Substitutions in a minibinder designed against a CD-NTase/cGAS isopeptidase

Target, a CD-NTase/cGAS isopeptidase from Gammaproteobacteria: MNMNELVFIDDFDNHVVIMSEVVMRLNSYRQTHYTSTESGGTLIGERRGQHLVITHISEPGQDDVRNRTGLERKGIHHQQKVNDLFQQSNGFIVYLGEWHTHPEDFPHPSFIDIKSWVMGIVATEPMIMLIVGRKDIWIGKKIKNDIKKLKKKMVS

Starting binder, 69 residues: EEEFLILSEGIALFRVPDEIVVVIEFDDSYFVFYFDEDDLDDDTTDDEIVEEAVERFLNPIRLDFRRLN

Folding the sequences together gives this model.
């Protein structure tokens, strides 16, 4: 059974789409066991007008330090994947934000997460922050200074 | 230092180089307000900064008036 893509909307009805292959990969990282470590990486994809399509992610690797999310200084493979996709697509596939996991069923950003995003994601284009919980996800869009929670769009 | 100061549910203040950042949580969204330390009096308290951030959050049109040059 293929996972369906996920679609989210902002306050202006602009879409953020997570392609089904990405949904499957993100779900495989849910912290469903008490020994599960936190996972994280980058969100990668396309800007289609005002809409965002997440087509790829970078994922944890052997060189990552997996005792905190959002700090990926150790694994160069995250940056390498972004650079490779950008070059191979002639600049159409770009960095869109970051993802990480929480060990709770219904995740919410901590103020530590918020500080990390405010200080670390400095861009003029909208960026996506995604937290994968055990049963649900939290997803927000950073526009200028603010981080707005997105609403899930039910598949029609 | 770079410590969080959690002043009430849904409001946090943290200090970074040259700026003070206030984050207000509302309806699972996060609104971020920056204050340049160069624009503040030396005796301005954290409570006063938070009060100004809350005012900006509740009355966003006020900032546009101050930027007419």
């Amino acid at each position: 059974m293929n996972m369906n893509e996920l679609v989210f909307i902002d306050d202006f009805d602009n879409h953020v789409v997570i392609m089904s292959e990405v949904v499957m990969r993100l779900n495989s990282y849910r912290q469903t066991h008490y020994t599960s470590t936190e996972s994280g990486g980058t969100l990668i994809g396309e800007r289609r007008g005002q809409h965002l399509v997440i087509t790829h992610i970078s994922e944890p690797g052997q060189d990552d330090v997996r005792n905190r999310t959002g700090l990926e200084r150790k694994g160069i493979h995250h940056q390498q994947k972004v650079n490779d996709l950008f070059q191979q697509s002639n600049g159409f596939i770009v960095y869109l934000g970051e993802w990480h996991t929480h060990p709770e069923d219904f995740p919410h950003p901590s103020f530590i997460d918020i500080k990390s995003w405010v200080m670390g994601i400095v861009a003029t284009e909208p960026m996506i922050m995604l937290i994968v919980g055990r049963k649900d996800i939290w997803i927000g869009k950073k526009i200028k200074n603010d981080i707005k929670k997105l609403k899930k769009k039910m598949v029609s | 230092e770079e410590e969080f100061l959690i002043l009430s549910e849904g409001i946090a203040l943290f200090r970074v180089p040259d700026e003070i950042v206030v984050v207000i949580e509302f309806d699972d969204s996060y609104f971020v307000f920056y204050f340049d330390e160069d624009d503040l009096d030396d005796d301005t308290t954290d409570d006063e900064i938070v009060e100004e951030a809350v005012e900006r959050f509740l009355n966003p049109i006020r900032l546009d008036f101050r930027r007419l040059n």

The site has two parts. A target helix presents Phe111, Ile112, Ile114, Lys115, Val118 and Met119 to the binder's sheet. Beside it, the target's Asn145 leads into a strand, Asp146 to Lys149, which pairs with the binder's fourth strand.

Nothing here is measured: the structures are predictions, and every effect on binding reflects how a model scores the interface. Each step is compared with the parent, the best design up to that point. Substitutions are always in the binder.

Step 1. p.Ala12Glu + p.Val32Asn. Ala12 rests on the target's Phe111, while Val32 meets its Val118 and Asn145 and makes a backbone hydrogen bond with Asp146. The variant ranks far worse, and the model cannot place it reliably. Both substitutions put polar groups against hydrophobic surface, probably costing desolvation, but their effects cannot be separated.

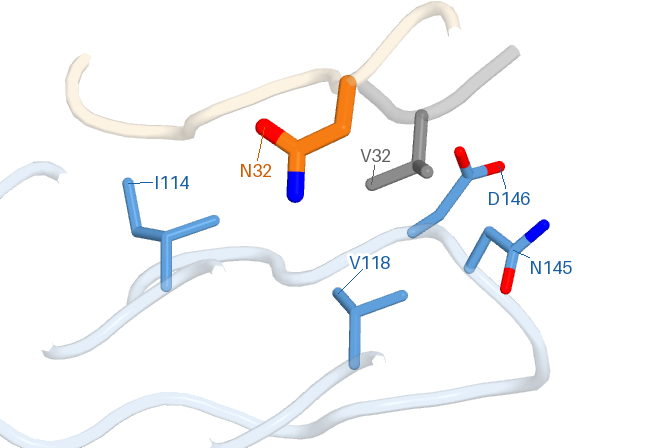
p.Val32Asn near Val118, Asn145 and Asp146, with the old side chain gray, the new one orange and target residues blue. The close-ups each come from a single predicted structure, whose polar contacts are dashed; the text counts only contacts that most of the models share.

Step 2. p.Tyr34Arg. Tyr34, on the fourth strand, lies against the target's Val118 and Asn145. Predicted binding is stronger, and this becomes the parent. Arg34 keeps only the Asn145 contact, so the contacts do not explain the gain. A long, flexible polar side chain may suit this spot better than a ring.

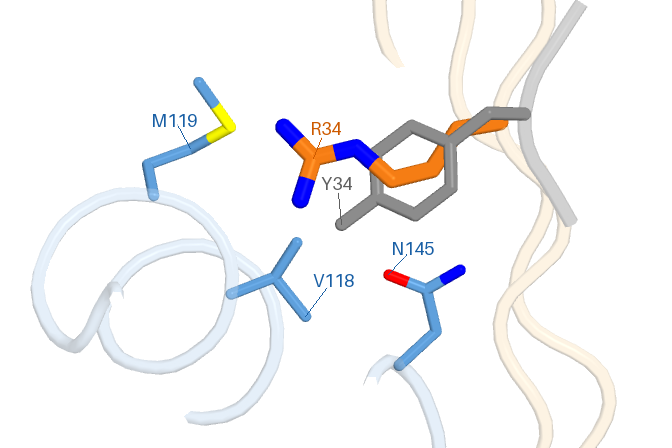
p.Tyr34Arg with target Val118, Met119 and Asn145.

Step 3. p.Val23Leu + p.Tyr30Leu. Val23, on the third strand, touches the target's Phe111 and Ile114. Tyr30 covers those two plus Pro109 and Ile147, and pairs with the Ile147 backbone. The result is far inferior by the score, with no trustworthy binding mode. Hydrophobicity alone seems insufficient: leucine may fail to replace the broad ring, or fit poorly where a beta-branched residue sat.

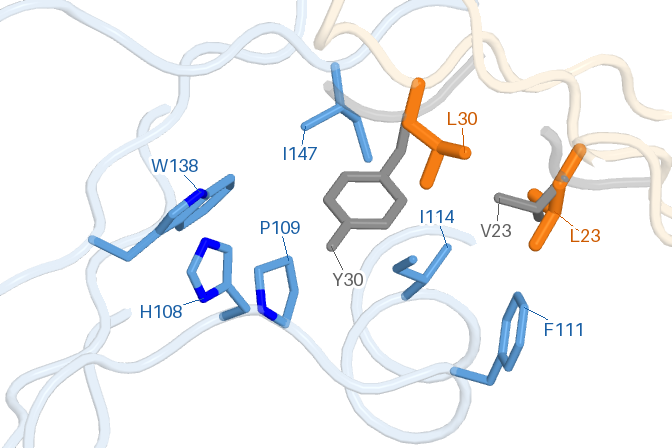
p.Tyr30Leu and p.Val23Leu with target Pro109, Phe111, Ile114 and Ile147.

Step 4. p.Glu19Gln + p.Phe31His + p.Val32Tyr. Glu19 grazes the target's Met119, Phe31 lies across Asp146 and Lys148, and Val32 meets Val118, Asn145 and the Asp146 backbone. This is expected to be a weaker binder. Gln19 has no lasting contact, and His31 hydrogen-bonds to Asp146 but leaves Lys148. Tyr32 touches Val118, Lys142, Asn145 and Ile147, hydrogen-bonding to Lys142 and the backbones of Lys144 and Asn145. The binder's Arg34 also bonds to the Val118 backbone. These additions may not repay the lost Lys148 contact and altered strand pairing.

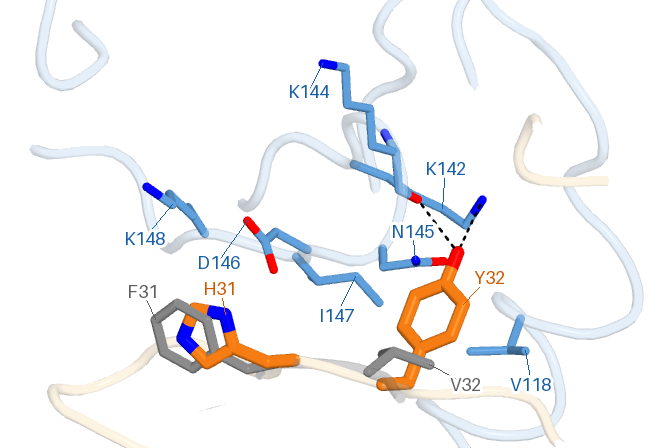
p.Val32Tyr and p.Phe31His with target Val118, Lys142, Asn145, Asp146 and Lys148.

Step 5. p.Val23Ile + p.Asp28Glu. Val23 sits against the target's Phe111 and Ile114, and Asp28, in a loop, forms a salt bridge with Lys149. The pair ranks better and is carried forward. Ile23 extends to Lys115, and Glu28 keeps the bridge. Elsewhere, binder Phe14 gains Ile112, Glu25 gains Phe111 and Arg34 gains Met119, while Phe14 and Val16 leave Met119 and Glu3 loses a bridge to Lys115. Fuller packing or a longer acidic reach could account for the gain.

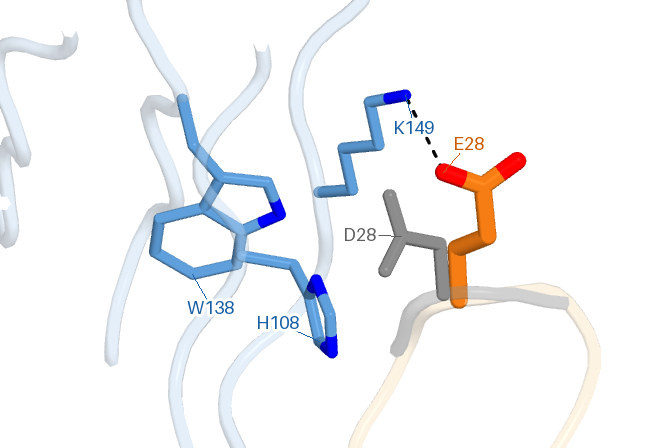
p.Asp28Glu with target His108, Trp138 and Lys149.

Step 6. p.Gly10Leu + p.Ile11Lys. Both original residues, where a loop enters the second strand, only brush the target's Phe111. Predicted binding is weaker. The replacements are equally peripheral, but binder Phe14, Ile23 and Glu25 lose the contacts they just gained, while Val16 recovers Met119. The effect is probably indirect, perhaps through the shape of the loop.

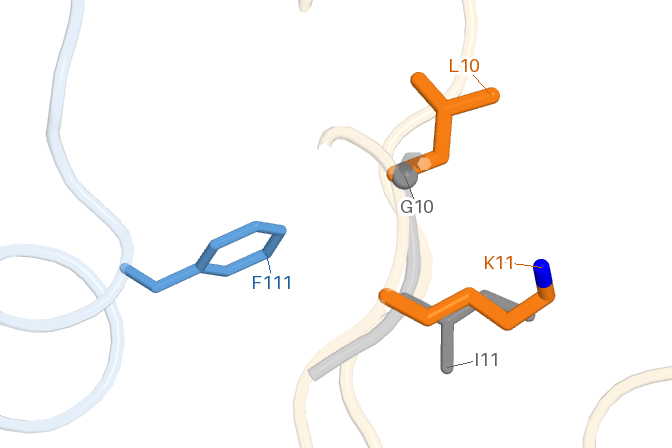
p.Gly10Leu and p.Ile11Lys beside target Phe111.

Step 7. p.Glu9Asp + p.Phe14Val + p.Ser29Asn. Glu9 has no consistent partner, and Phe14, on the second strand, touches the target's Phe111, Ile112 and Lys115. Ser29 meets Lys148 and hydrogen-bonds to the Lys149 backbone. The variant is superior by the score and becomes the parent. Asp9 stays clear, Asn29 does what serine did, and Val14 contacts Lys115 and Met119. Binder Phe4 and Ile6 now settle on Phe111, and Phe4 on Lys115, while Ile23 loses Lys115, Glu25 loses Phe111 and Arg34 loses Met119. Removing the ring may make room for the first strand, though that substitution is not tested alone.

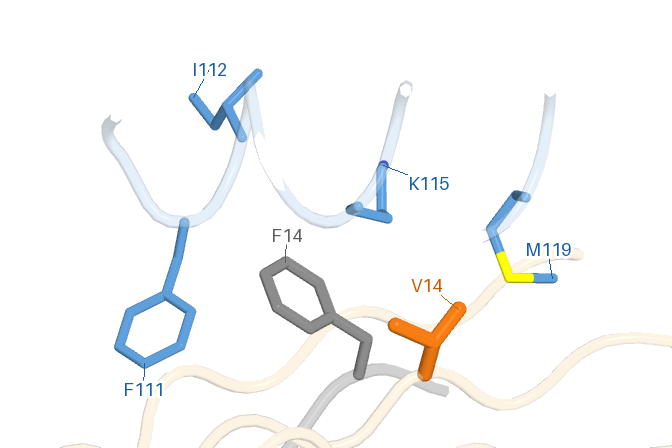
p.Phe14Val with target Phe111, Ile112, Lys115 and Met119.

Step 8. p.Glu19Lys + p.Ile23Val + p.Phe31Met. Glu19 skims the target's Met119, Ile23 contacts Phe111 and Ile114, and Phe31 spans Asp146 and Lys148. Predicted binding is much weaker, and no dependable complex emerges. Valine served at position 23 in earlier parents, so it seems an unlikely sole cause. Losing the ring and reversing a charge near a lysine-rich site may add up.

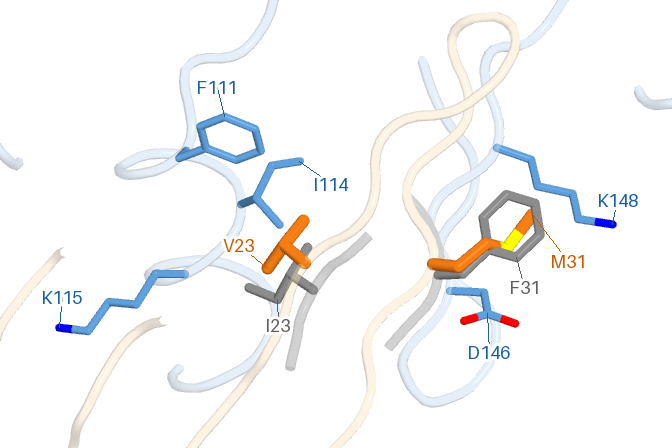
p.Ile23Val and p.Phe31Met with target Phe111, Ile114, Asp146 and Lys148.

Step 9. p.Glu25Trp + p.Asn29Ser + p.Val32Lys. Glu25 makes glancing contact with the target's Phe111, Asn29 meets Lys148 and the Lys149 backbone, and Val32 sits by Val118, Asn145 and Asp146. This ranks far worse, with its placement uncertain. Since earlier parents had Ser29, the likelier causes are a bulky tryptophan near Phe111 or a charge against Val118.

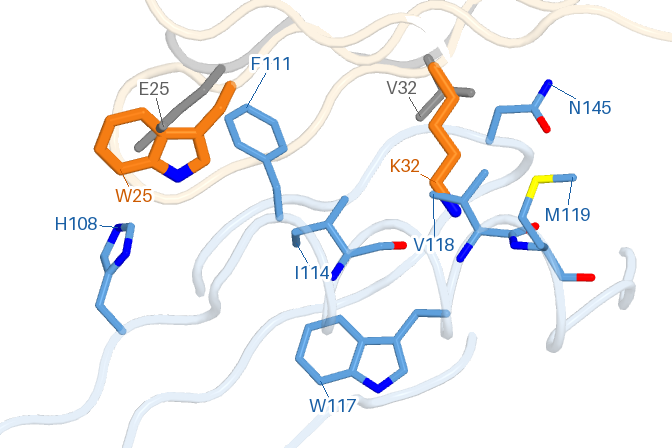
p.Val32Lys and p.Glu25Trp laid onto the parent's pose, near target Phe111, Val118 and Asn145.

Step 10. p.Val16Ala + p.Val21Ile + p.Arg34Pro. Both valines touch the target's Met119, and Arg34 hydrogen-bonds to Asn145 and the Val118 backbone. The variant is inferior by the score. Ala16 still reaches Met119, but Ile21 shifts to Lys115 and Pro34 only grazes Asn145. Binder Val14 loses Met119, Ile23 gains Lys115, and Tyr30 trades Ile147 packing for a hydrogen bond to the Pro109 backbone. Proline cannot donate arginine's hydrogen bonds, which may matter alongside the thinner cover on Met119.

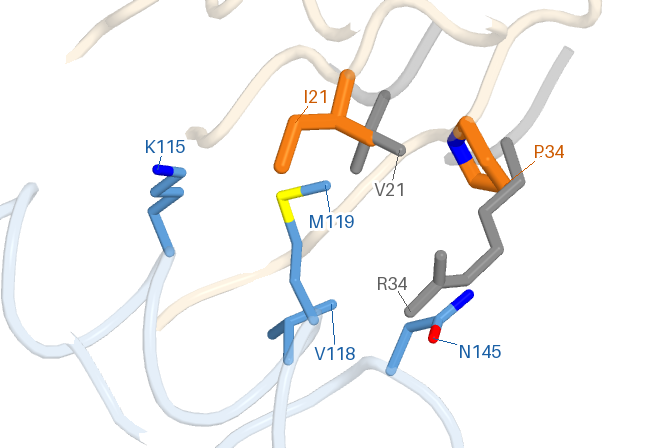
p.Arg34Pro and p.Val21Ile with target Lys115, Val118, Met119 and Asn145.

Step 11. p.Phe31Met. Phe31 lies over the target's Asp146 and Lys148. The design is expected to be a weaker binder. Met31 retains Asp146 but loses Lys148, as histidine did, suggesting that a six-membered ring better covers the lysine's long side chain. The drop is smaller than in step 8, so the other substitutions there probably contributed.

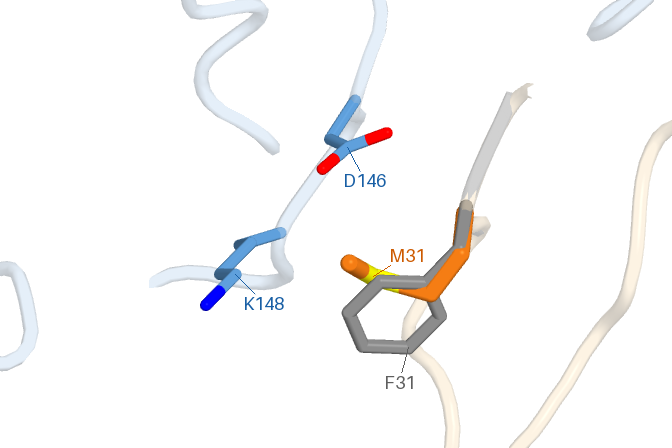
p.Phe31Met with target Asp146 and Lys148.

Step 12. p.Phe4Tyr + p.Glu28Gln + p.Val32Leu. Phe4 nestles against the target's Phe111, Ile112 and Lys115, Glu28 bridges to Lys149, and Val32 meets Val118, Asn145 and Asp146. Conservative as these look, the variant ranks far worse and has no convincing docked arrangement. A hydroxyl on hydrophobic surface, a neutralized acid and lost beta-branching are all plausible causes.

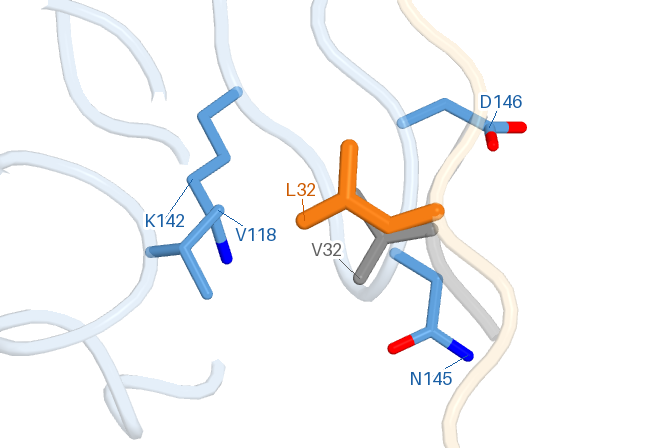
p.Val32Leu with target Val118, Lys142, Asn145 and Asp146.

Step 13. p.Tyr30Glu + p.Val32Lys. Tyr30 covers the target's Pro109, Phe111, Ile114 and Ile147, and Val32 contacts Val118 and Asn145. Both also hydrogen-bond to the target strand's backbone. Predicted binding is far weaker, and the model settles on no reliable pose. These side chains point from the same face of the strand toward the target helix, where burying charges is probably costly.

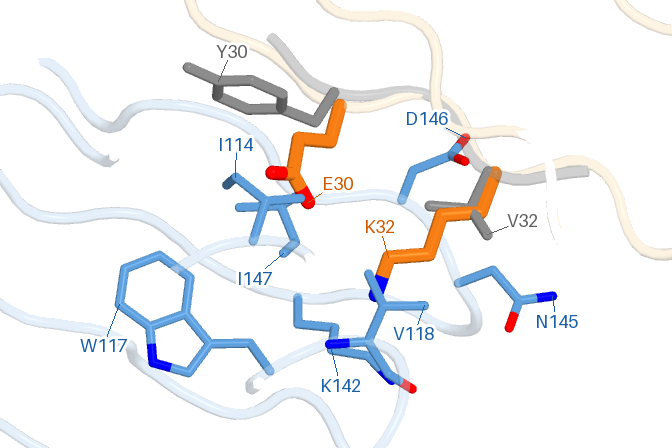
p.Tyr30Glu and p.Val32Lys laid onto the parent's pose, near target Ile114, Val118 and Ile147.

Step 14. p.Phe4Gln + p.Val16Ile + p.Glu28Lys. Phe4 contacts the target's Phe111, Ile112 and Lys115, Val16 touches Met119, and Glu28 pairs with Lys149. The outcome is far inferior by the score, and the binding mode is unresolved. Glutamine gives up aromatic packing, and Lys28 would face a like charge. Either seems a likelier cause than the extra methyl at position 16.

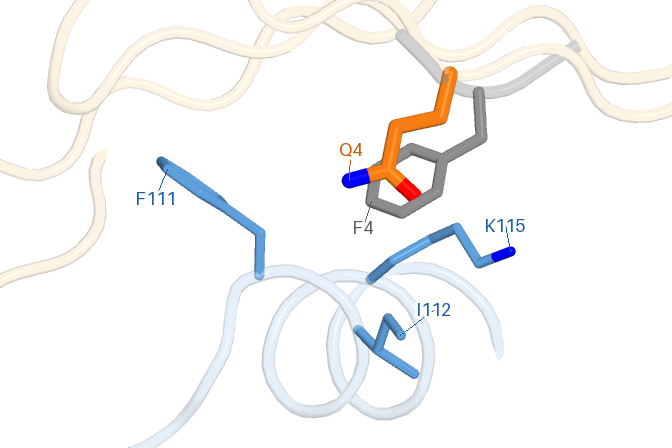
p.Phe4Gln laid onto the parent's pose, with target Phe111, Ile112 and Lys115.

Step 15. p.Ile11Val + p.Arg34Asp. Ile11 lightly touches the target's Phe111, and Arg34 lies along Asn145, hydrogen-bonding to it and to the Val118 backbone. This is expected to be a much weaker binder. Val11 stays marginal, Asp34 keeps only a hydrogen bond to Asn145, and binder Val21 loses Met119. A short acid cannot donate to a backbone carbonyl near the helix end and may be repelled there, which makes Asp34 the likelier cause.

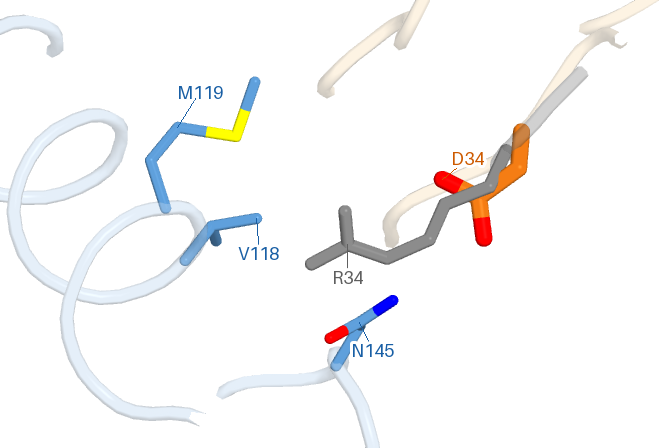
p.Arg34Asp with target Val118, Met119 and Asn145.

Step 16. p.Gly10Thr + p.Phe31Tyr + p.Pro60Lys. Gly10 brushes the target's Phe111, Phe31 spans Asp146 and Lys148, and Pro60, in the binder's helix, makes no sustained contact. Predicted binding is stronger, and all three are kept. Thr10 remains peripheral, Tyr31 preserves the ring's contacts, and Lys60 forms a salt bridge with Asp146, although binder Tyr30 loses its packing against Ile147. The new bridge is an appealing explanation, but it is not isolated.

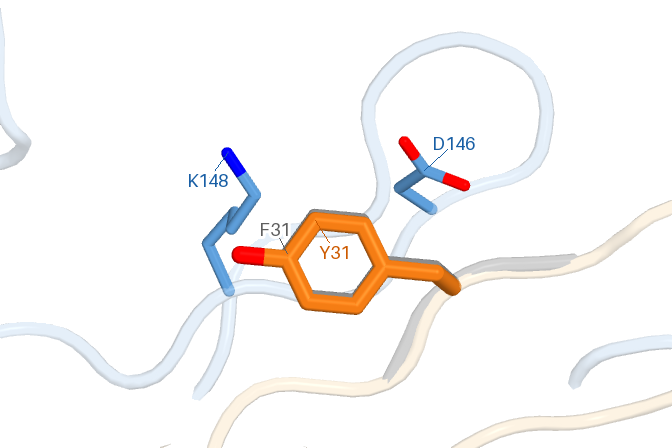
p.Phe31Tyr with target Asp146 and Lys148.

The best design overall combines steps 2, 5, 7 and 16. It ranks far better than the start, and its interface is predicted with confidence.

Final binder: EEEFLILSDTIALVRVPDEIVVIIEFDENYYVFRFDEDDLDDDTTDDEIVEEAVERFLNKIRLDFRRLN

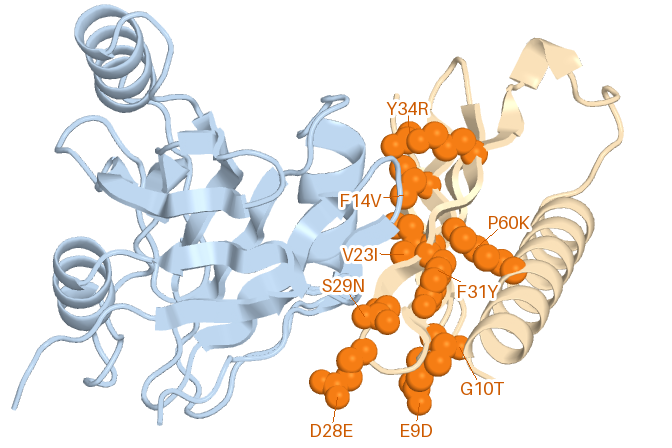
The final complex, with the target pale blue, the binder pale orange and side chains that differ from the start as orange spheres.

The predictions favor a binder that pairs with the target's strand while covering its helix with hydrophobic side chains. Binder Tyr30 and Val32 do both, so keep a large aromatic at 30 and a small beta-branched residue at 32. Every variant replacing either ranks worse, though always with other substitutions present. Around the target's Phe111, Ile112 and Ile114, the favored binder residues are Phe4, Ile6, Ala12 and Ile23, with valines at 14, 16 and 21 covering Met119.

At the edges, the predictions favor an acid at binder position 28 for the target's Lys149, serine or asparagine at 29 for that residue's backbone, and phenylalanine or tyrosine at 31 across Asp146 and Lys148. Arg34 suits Asn145 and the Val118 backbone, and the best design also has Lys60 facing Asp146 and Glu2 facing Lys115. They disfavor polar or charged groups on the hydrophobic face, removing the acid at 28, methionine at 31, and probably proline or aspartate at 34.